Engineer: The target is an archaeal peptidyl-tRNA hydrolase: MYEQVIIIRNDLKMGKGKIAAQASHAAIQAFLHAEKICPDVVKKWMNEGQKKVVLKVNSESELLEVFKNANIEGLPVGLIRDAGRTQIASGTLTAVGIGPEKEEKISKITKDLKLL

The starting nanobody, numbered sequentially, is: QVQLQESGGGLVQAGGSLRLSCAASERTVVLPSMGWFRQAPGREREFLAQISWTGDNIYYAESVKDRTTISRDNAKNTVYLEMNNLNADDTGIYFCAASFLLDRRSESDYDYWGQGTQVTVSS

The predicted pose of the binder on its target:
Amino acid sequence: MYEQVIIIRNDLKMGKGKIAAQASHAAIQAFLHAEKICPDVVKKWMNEGQKKVVLKVNSESELLEVFKNANIEGLPVGLIRDAGRTQIASGTLTAVGIGPEKEEKISKITKDLKLL
Amino acid sequence: QVQLQESGGGLVQAGGSLRLSCAASERTVVLPSMGWFRQAPGREREFLAQISWTGDNIYYAESVKDRTTISRDNAKNTVYLEMNNLNADDTGIYFCAASFLLDRRSESDYDYWGQGTQVTVSS
Repeated sequence: MYEQVIIIRNDLKMGKGKIAAQASHAAIQAFLHAEKICPDVVKKWMNEGQKKVVLKVNSESELLEVFKNANIEGLPVGLIRDAGRTQIASGTLTAVGIGPEKEEKISKITKDLKLL
Repeated sequence: QVQLQESGGGLVQAGGSLRLSCAASERTVVLPSMGWFRQAPGREREFLAQISWTGDNIYYAESVKDRTTISRDNAKNTVYLEMNNLNADDTGIYFCAASFLLDRRSESDYDYWGQGTQVTVSS
């Protein structure tokens, strides 16, 4: 089974609309990366109904750890920041997308994270 | 969609300096690695420098490290390349590139590319 996992910063207390927008950015960016590096996986995931799982973390450091681990494993990724806060130099990191990829490969990185 | 636009190329005298800029259009997607490459006529594209999105990890190709500085301004979403003491071998097209992966130096690891800017070094 193939899935895409979206990880959201729950500590930011984003409203429902903003969570949906940030998750969408993460999903699209991870998909675009996956199309480039593993197009066969993308085709299988699309044929299976594009399963997505949304998880949460409670800090920027937790979010970055997930992102770094996905990078090390060579998984498709997208790292997202709140563009509306980019008038402040650093911008707030909000979400990470991982995959699509086999559930077993993603689980190595996300197994201890809770559902949003 | 990430779009990269280089600027600052042109004609430079031998012994002079260049300062190139690369503006990235995307504000929502973080670009973990950005780098500079160049291509001399009839040669393969050559890695010059890489900088991480935090600025903490910087890497230079050995051939240019003593006269090259890469930097970034996250507020402008822009990366810069400065190179001093230019010579004829520095003539070529300079490309900005970005990767979704950290700390990448190989051409094949870069996902987005600018169109390039010509630098010509005259004697």

Analyst: All structures and outcomes here come from computational predictions of the interface, not from measurements.

Engineer: The first trial is Thr28Phe in the binder's CDR1. The threonine touches the target's His25 and Ile80 and forms a backbone hydrogen bond with Arg81. What happens?

Analyst: It ranks better and becomes the reference. Phe28 keeps His25 and the backbone bond, and the binder's framework Asn74 gains a bond to the target's Arg81. A ring may suit the histidine, but the contacts don't establish that.

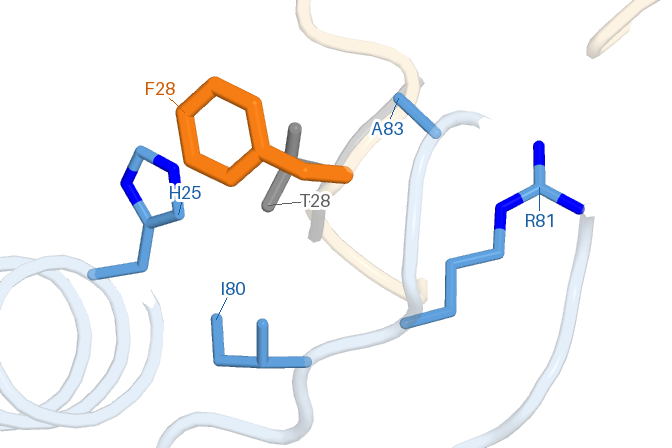
Thr28Phe near the target's His25, Ile80 and Arg81, with the old side chain gray, the new one orange and target residues blue. In every panel, a dashed line is a polar contact in that particular model; some don't hold up in repeat predictions, and the text doesn't count them.

Engineer: What about Pro32Met in CDR1 with Phe100His in CDR3? The proline rests on the target's Phe67, the phenylalanine on His33.

Analyst: The predicted effect is strongly negative, and no reliable complex emerges. Losing proline's rigidity might unsettle the loop, though either mutation could be responsible.

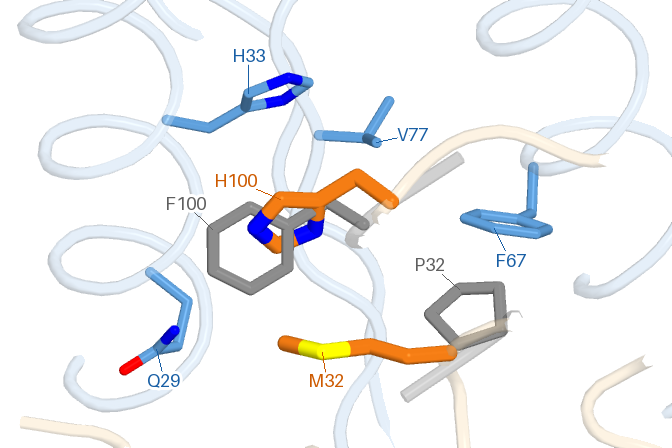
Pro32Met and Phe100His overlaid on the earlier pose, near the target's His33 and Phe67.

Engineer: Next come Arg27Phe and Leu101Tyr. Arg27's backbone bonds to the target's Arg81, while Leu101 touches His33 and Asn71.

Analyst: The pair is computed to be favorable, and both mutations enter the reference. Phe27 keeps the backbone bond. Tyr101 extends to the target's Gly74, Leu75 and Val77, hydrogen bonding to the Gly74 and Leu75 backbone. The binder's Asn77 also bonds to the target's Arg81, and its Tyr112 meets Lys36. Wider coverage may help, as may removing a positive charge near Arg81.

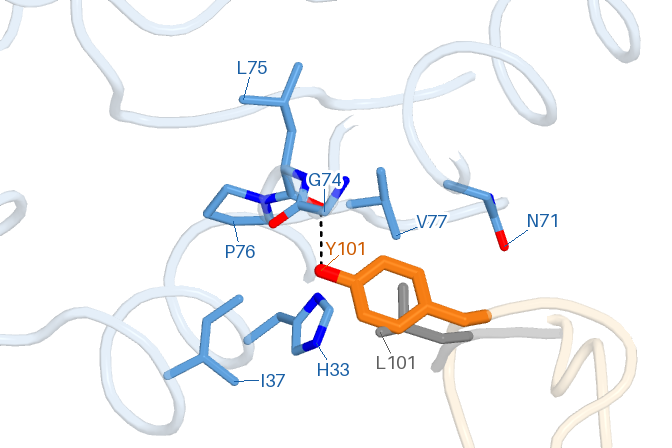
Leu101Tyr among the target's His33, Asn71, Gly74, Leu75 and Val77.

Engineer: And Phe100Arg with Tyr101Gln? Phe100 lies against the target's Gln29 and His33, and Tyr101 covers the patch you just described.

Analyst: They rank about the same, so the reference stays. Both new side chains touch only His33, but the binder's Asp111 gains a salt bridge to the target's Lys36, and its Val30 reaches Ile80. Those gains may offset the lost packing.

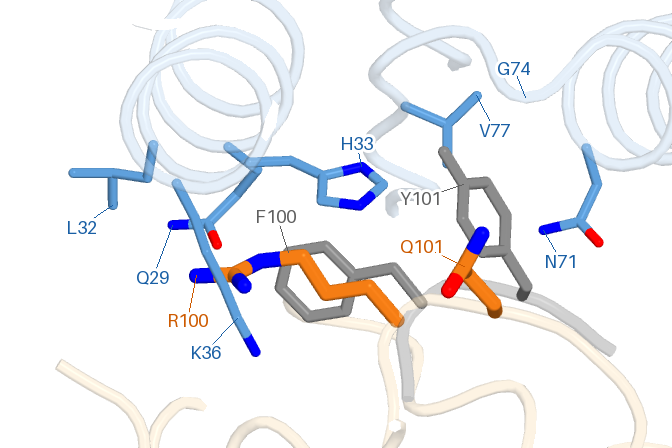
Phe100Arg and Tyr101Gln near the target's Gln29, His33 and Asn71.

Engineer: How about Phe28Leu with Leu102Gly? In this reference, Phe28 touches the target's His25 and Ile80 and bonds to Arg81. Leu102 sits against Phe67 and Lys68, its backbone bonded to Asn71.

Analyst: That ranks far worse, with no dependable placement. Glycine removes a hydrophobic side chain and adds flexibility, a plausible cost, but Leu28 may contribute too.

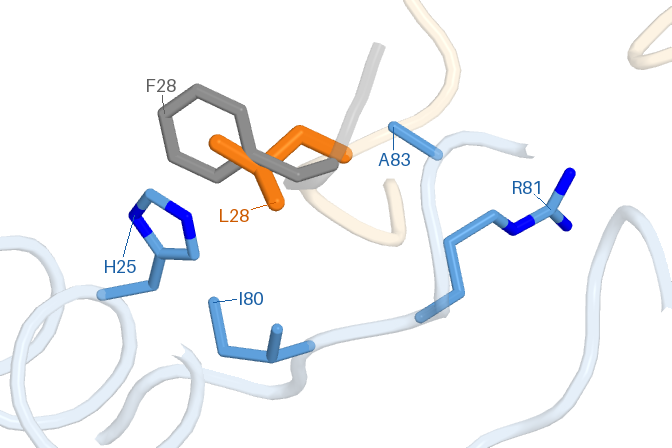
Phe28Leu beside the target's His25, Ile80 and Arg81.

Engineer: Suppose Phe28Ser accompanies Tyr101Pro, replacing the rings at the target's His25 and His33?

Analyst: This is computed to be highly unfavorable, and the binding geometry is unresolved. Proline restricts the backbone and may distort CDR3, though serine's share is unknown.

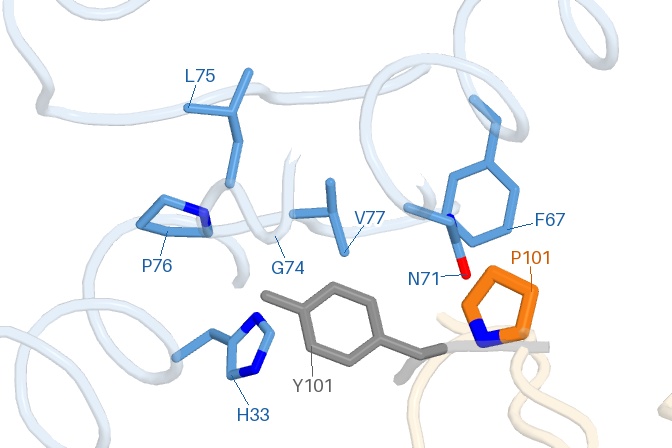
Tyr101Pro overlaid on the earlier pose, near the target's His33, Asn71 and Leu75.

Engineer: What of Leu102Gly with Arg104His in CDR3? Leu102 leans on the target's Phe67 and Lys68, while Arg104 has no consistent contact.

Analyst: The predicted effect is strongly negative, again without a trustworthy complex. Both pairs containing Gly102 fare badly, which suggests that the leucine matters without isolating it.

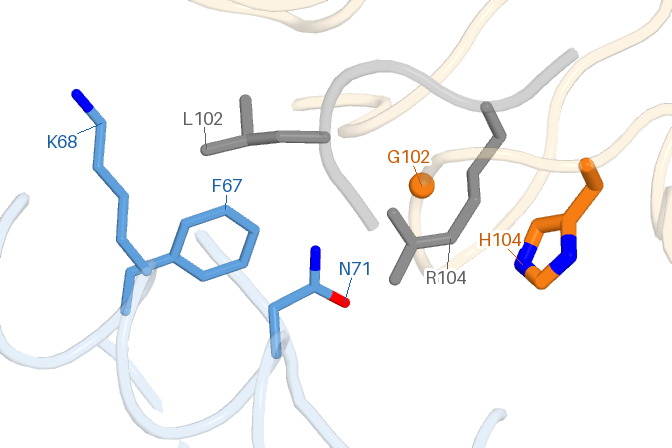
Leu102Gly and Arg104His near the target's Phe67, Lys68 and Asn71.

Engineer: Now take Phe28Gly and Tyr112His. Phe28 lies on the target's His25 and Ile80, and CDR3's Tyr112 on Lys36.

Analyst: They rank much worse, and the nanobody has no clear placement. Glycine could loosen the segment bonded to the target's Arg81, or histidine could suit the lysine poorly.

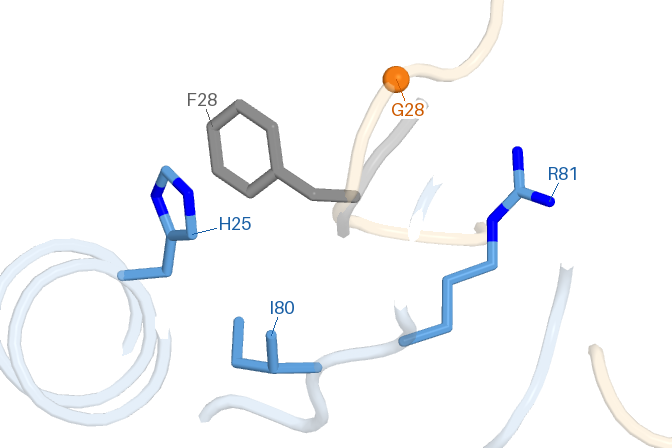
Phe28Gly beside the target's His25, Ile80 and Arg81.

Engineer: What does Tyr101Phe do alone? It removes the hydroxyl from the residue bonded to the target's Gly74 and Leu75.

Analyst: The predicted effect is neutral, and Tyr101 stays. Phenylalanine loses those bonds and the target's Val77, but keeps the other packing and adds Ile37. The hydroxyl appears dispensable.

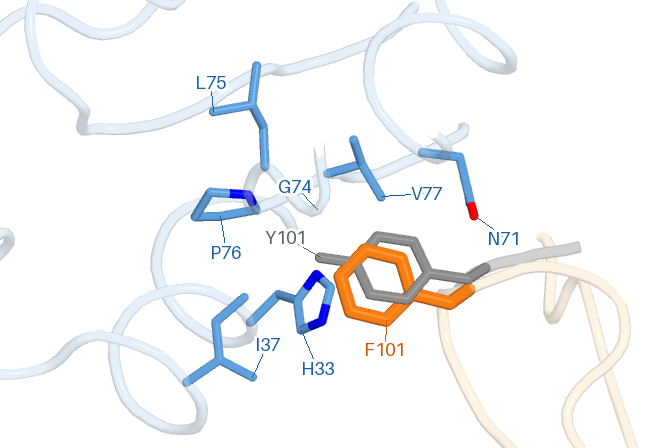
Tyr101Phe among the target's His33, Ile37, Gly74 and Leu75.

Engineer: And Tyr101Phe together with Phe28Asn, which replaces the ring on the target's His25 and Ile80?

Analyst: It ranks level with the reference and isn't adopted. Asn28 touches and hydrogen bonds to His25, and adds a bond to Arg81's backbone. Phe101 packs much like tyrosine, plus Ile37. Polar contacts can apparently stand in for the ring at 28.

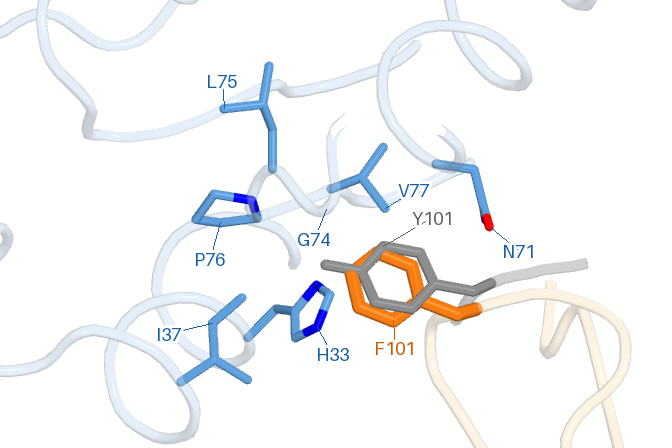
Tyr101Phe near the target's His33, Ile37, Leu75 and Val77.

Engineer: Consider Pro32Val with Tyr101Glu. The proline touches the target's Phe67, and the tyrosine spans His33 to Val77.

Analyst: The pair is computed to be very unfavorable, with no convincing complex. Glutamate may be costly near backbone carbonyls and nonpolar side chains. However, both pairs replacing Pro32 fare badly, so loop shape is another candidate.

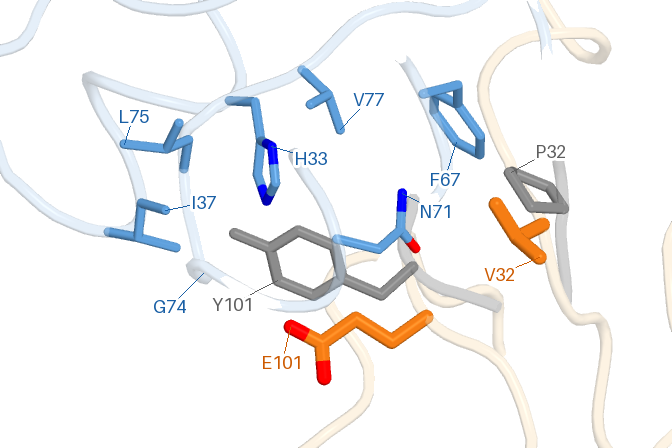
Pro32Val and Tyr101Glu overlaid on the earlier pose, near the target's His33, Phe67 and Leu75.

Engineer: What if Phe28Glu alone puts a charge where the ring meets the target's His25 and Ile80?

Analyst: The ranking is essentially unchanged, so Phe28 remains. Glu28 drops Ile80 but retains His25 and the Arg81 backbone bond. Even its proximity to the target's like-charged Asp82 seems tolerated.

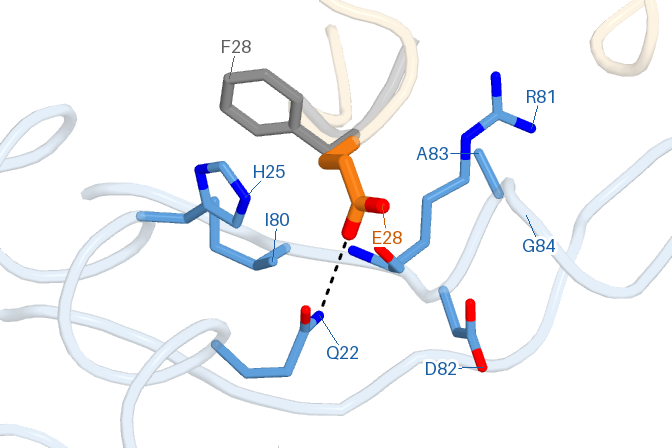
Phe28Glu near the target's His25, Arg81 and Asp82.

Engineer: Over in CDR2, Trp53 rests on the target's Leu93. How does Trp53Ile fare?

Analyst: It ranks worse. Isoleucine makes no lasting contact, probably because it is too short. The binder's Phe27 picks up the target's Arg81, Ala83 and Gly91, while its Tyr112 leaves Lys36.

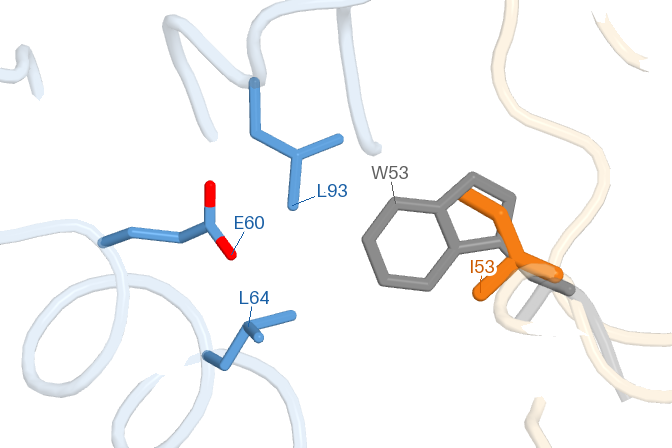
Trp53Ile near the target's Glu60, Leu64 and Leu93.

Engineer: What about Phe27Leu with Phe28Leu? Both positions bond through their backbone to the target's Arg81, and Phe28 touches His25 and Ile80.

Analyst: The predicted effect is strongly negative. The backbone bonds and His25 contact survive, but Ile80 is lost, as are the links from the binder's Asn77 to Arg81 and Tyr112 to Lys36. These changes don't readily explain so large a drop, since Glu28 also loses Ile80.

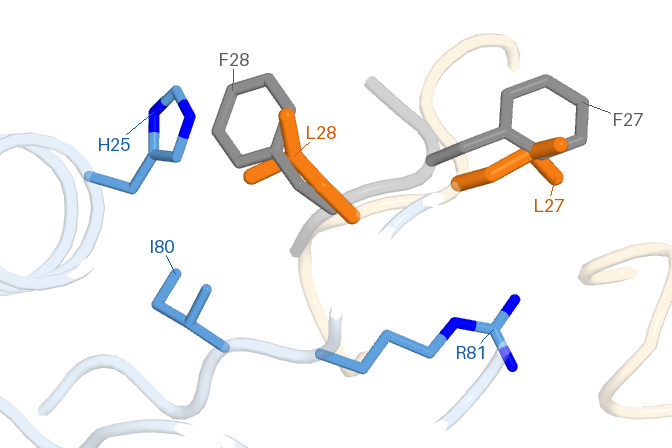
Phe27Leu and Phe28Leu beside the target's His25, Ile80 and Arg81.

Engineer: And Phe28Tyr, adding a hydroxyl to the ring against the target's His25 and Ile80?

Analyst: It is computed to be neutral and isn't kept. Tyr28 holds His25 and the Arg81 bond without Ile80, and its hydroxyl finds no evident partner.

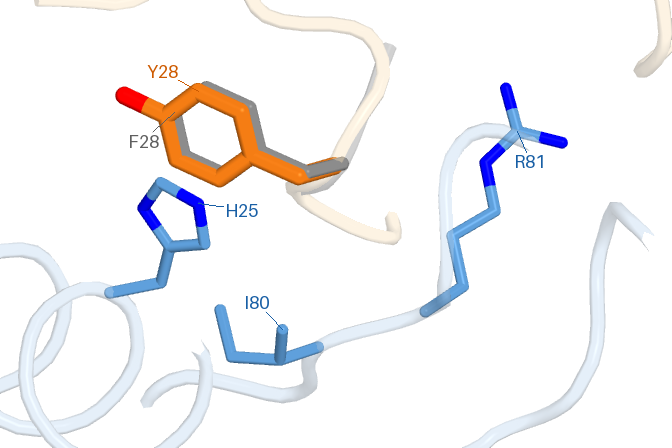
Phe28Tyr beside the target's His25, Ile80 and Arg81.

Engineer: CDR1's Val30 pairs its backbone with the target's Leu79 and nestles against Leu79 and Arg81. What does Val30Gln do?

Analyst: It ranks far worse. Gln30 keeps Leu79 and the backbone bond but trades Arg81 for Leu93. The binder's Tyr101 also loses the target's Asn71 and Gly74, though Phe100 gains a backbone bond to Asn71. A longer, polar side chain probably fits this strand poorly and shifts the binder.

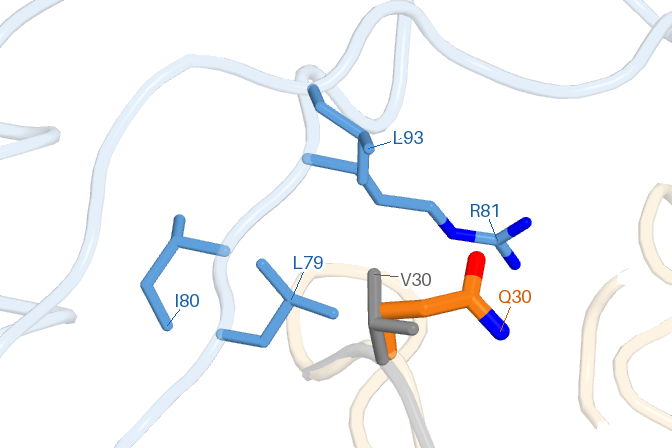
Val30Gln among the target's Leu79, Arg81 and Leu93.

Engineer: Then there's Phe27Tyr with Phe100Tyr. Phe27 has its backbone bond to the target's Arg81, and Phe100 touches Gln29 and His33.

Analyst: They rank about even, leaving the reference in place. Tyr27 adds packing on the target's Arg81 and Ala83 and a bond to Ser90. Tyr100 loses Gln29 and bonds through its backbone to Asn71, while Tyr101 loses Asn71 and Gly74. Gains and losses may cancel.

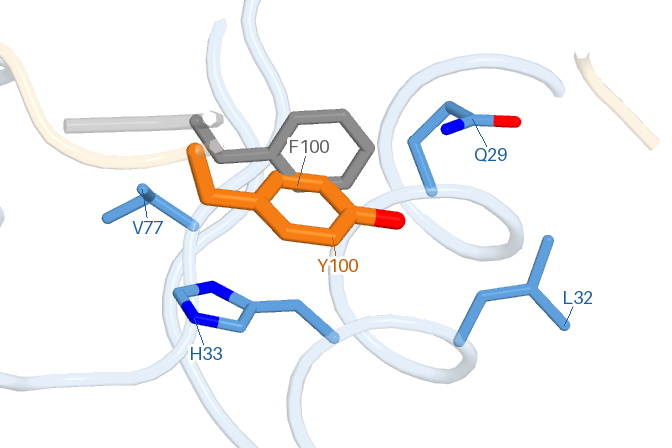
Phe100Tyr near the target's Gln29, His33 and Val77.

Engineer: How about Val30Ile with Leu102Pro? Val30 sits on the target's Leu79 and Arg81. Leu102 touches Phe67 and Lys68 and bonds to Asn71.

Analyst: The pair is computed to be unfavorable. Ile30 keeps valine's contacts and adds Leu93, whereas Pro102 retains only Phe67. Proline cannot donate a backbone hydrogen bond and is the likelier cause, though neither mutation appears alone.

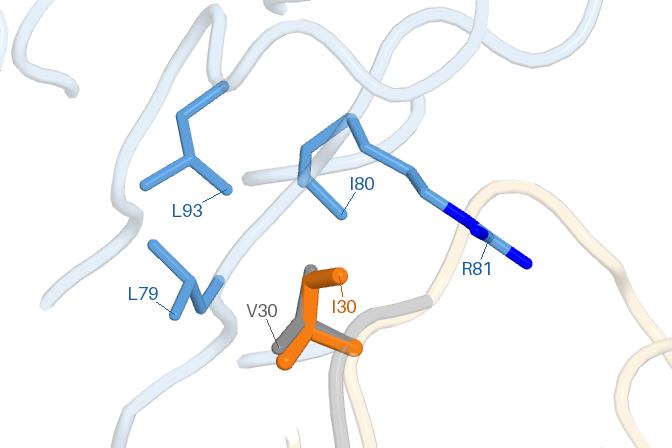
Val30Ile among the target's Leu79, Arg81 and Leu93.

Engineer: And Leu31Phe with Phe100Tyr? CDR1's Leu31 has no persistent target contact, while Phe100 lies on the target's Gln29 and His33.

Analyst: The predicted effect is positive, and this becomes the reference. Tyr100 keeps both contacts, hydrogen bonds to Gln29 and reaches Val77. The binder's Phe28 also meets Gln29. Phe31 still makes no regular contact, but since Tyr100 brings no net gain alongside Tyr27, Phe31 may help position the loops.

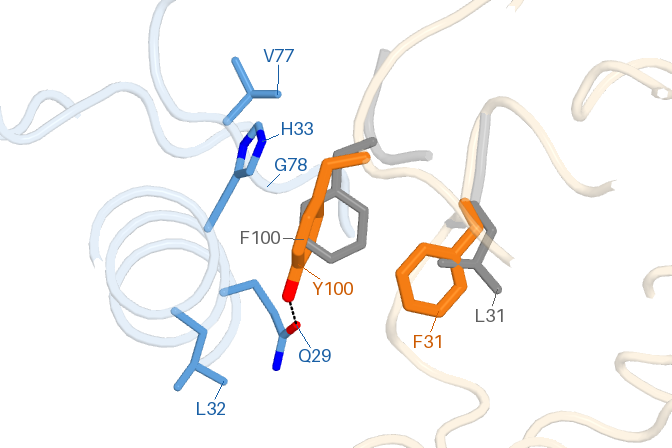
Leu31Phe and Phe100Tyr near the target's Gln29, His33 and Val77.

Engineer: Which design is best overall?

Analyst: That one, carrying Arg27Phe, Thr28Phe, Leu31Phe, Phe100Tyr and Leu101Tyr. It ranks far better than the start, with moderate confidence in its predicted interface. Its sequence is: QVQLQESGGGLVQAGGSLRLSCAASEFFVVFPSMGWFRQAPGREREFLAQISWTGDNIYYAESVKDRTTISRDNAKNTVYLEMNNLNADDTGIYFCAASYYLDRRSESDYDYWGQGTQVTVSS

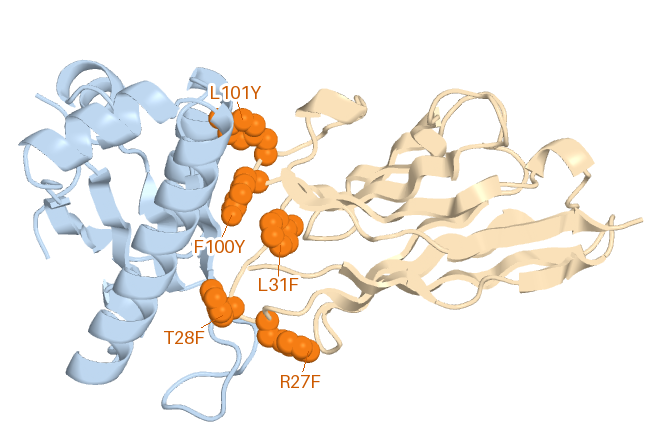
The final complex, with the target pale blue, the binder pale orange and the mutated side chains as orange spheres.

Engineer: So what does this target want from a binder?

Analyst: The predictions favor CDR1 backbone bonds from positions 27, 28 and 30 to the target's Leu79 and Arg81, with compact, nonpolar valine at 30. Position 28, against the target's His25, accepts Phe, Tyr, Glu or Asn. The binder's Trp53 supplies the reach to Leu93, while Pro32 and Leu102 cover Phe67.

The best design has tyrosines at 100 and 101, spanning the target's Gln29, His33 and Asn71 to Val77, although Phe101 or the Arg100 and Gln101 pair ranks similarly. Its aromatic residues at 27 and 31 arrive only alongside other mutations, so their individual value is uncertain.

The clearest things to avoid in the binder are glutamine at 30 and isoleucine at 53. Paired mutations also argue against replacing Pro32 or Leu102, proline or glutamate at 101, and leucine, serine or glycine at 28.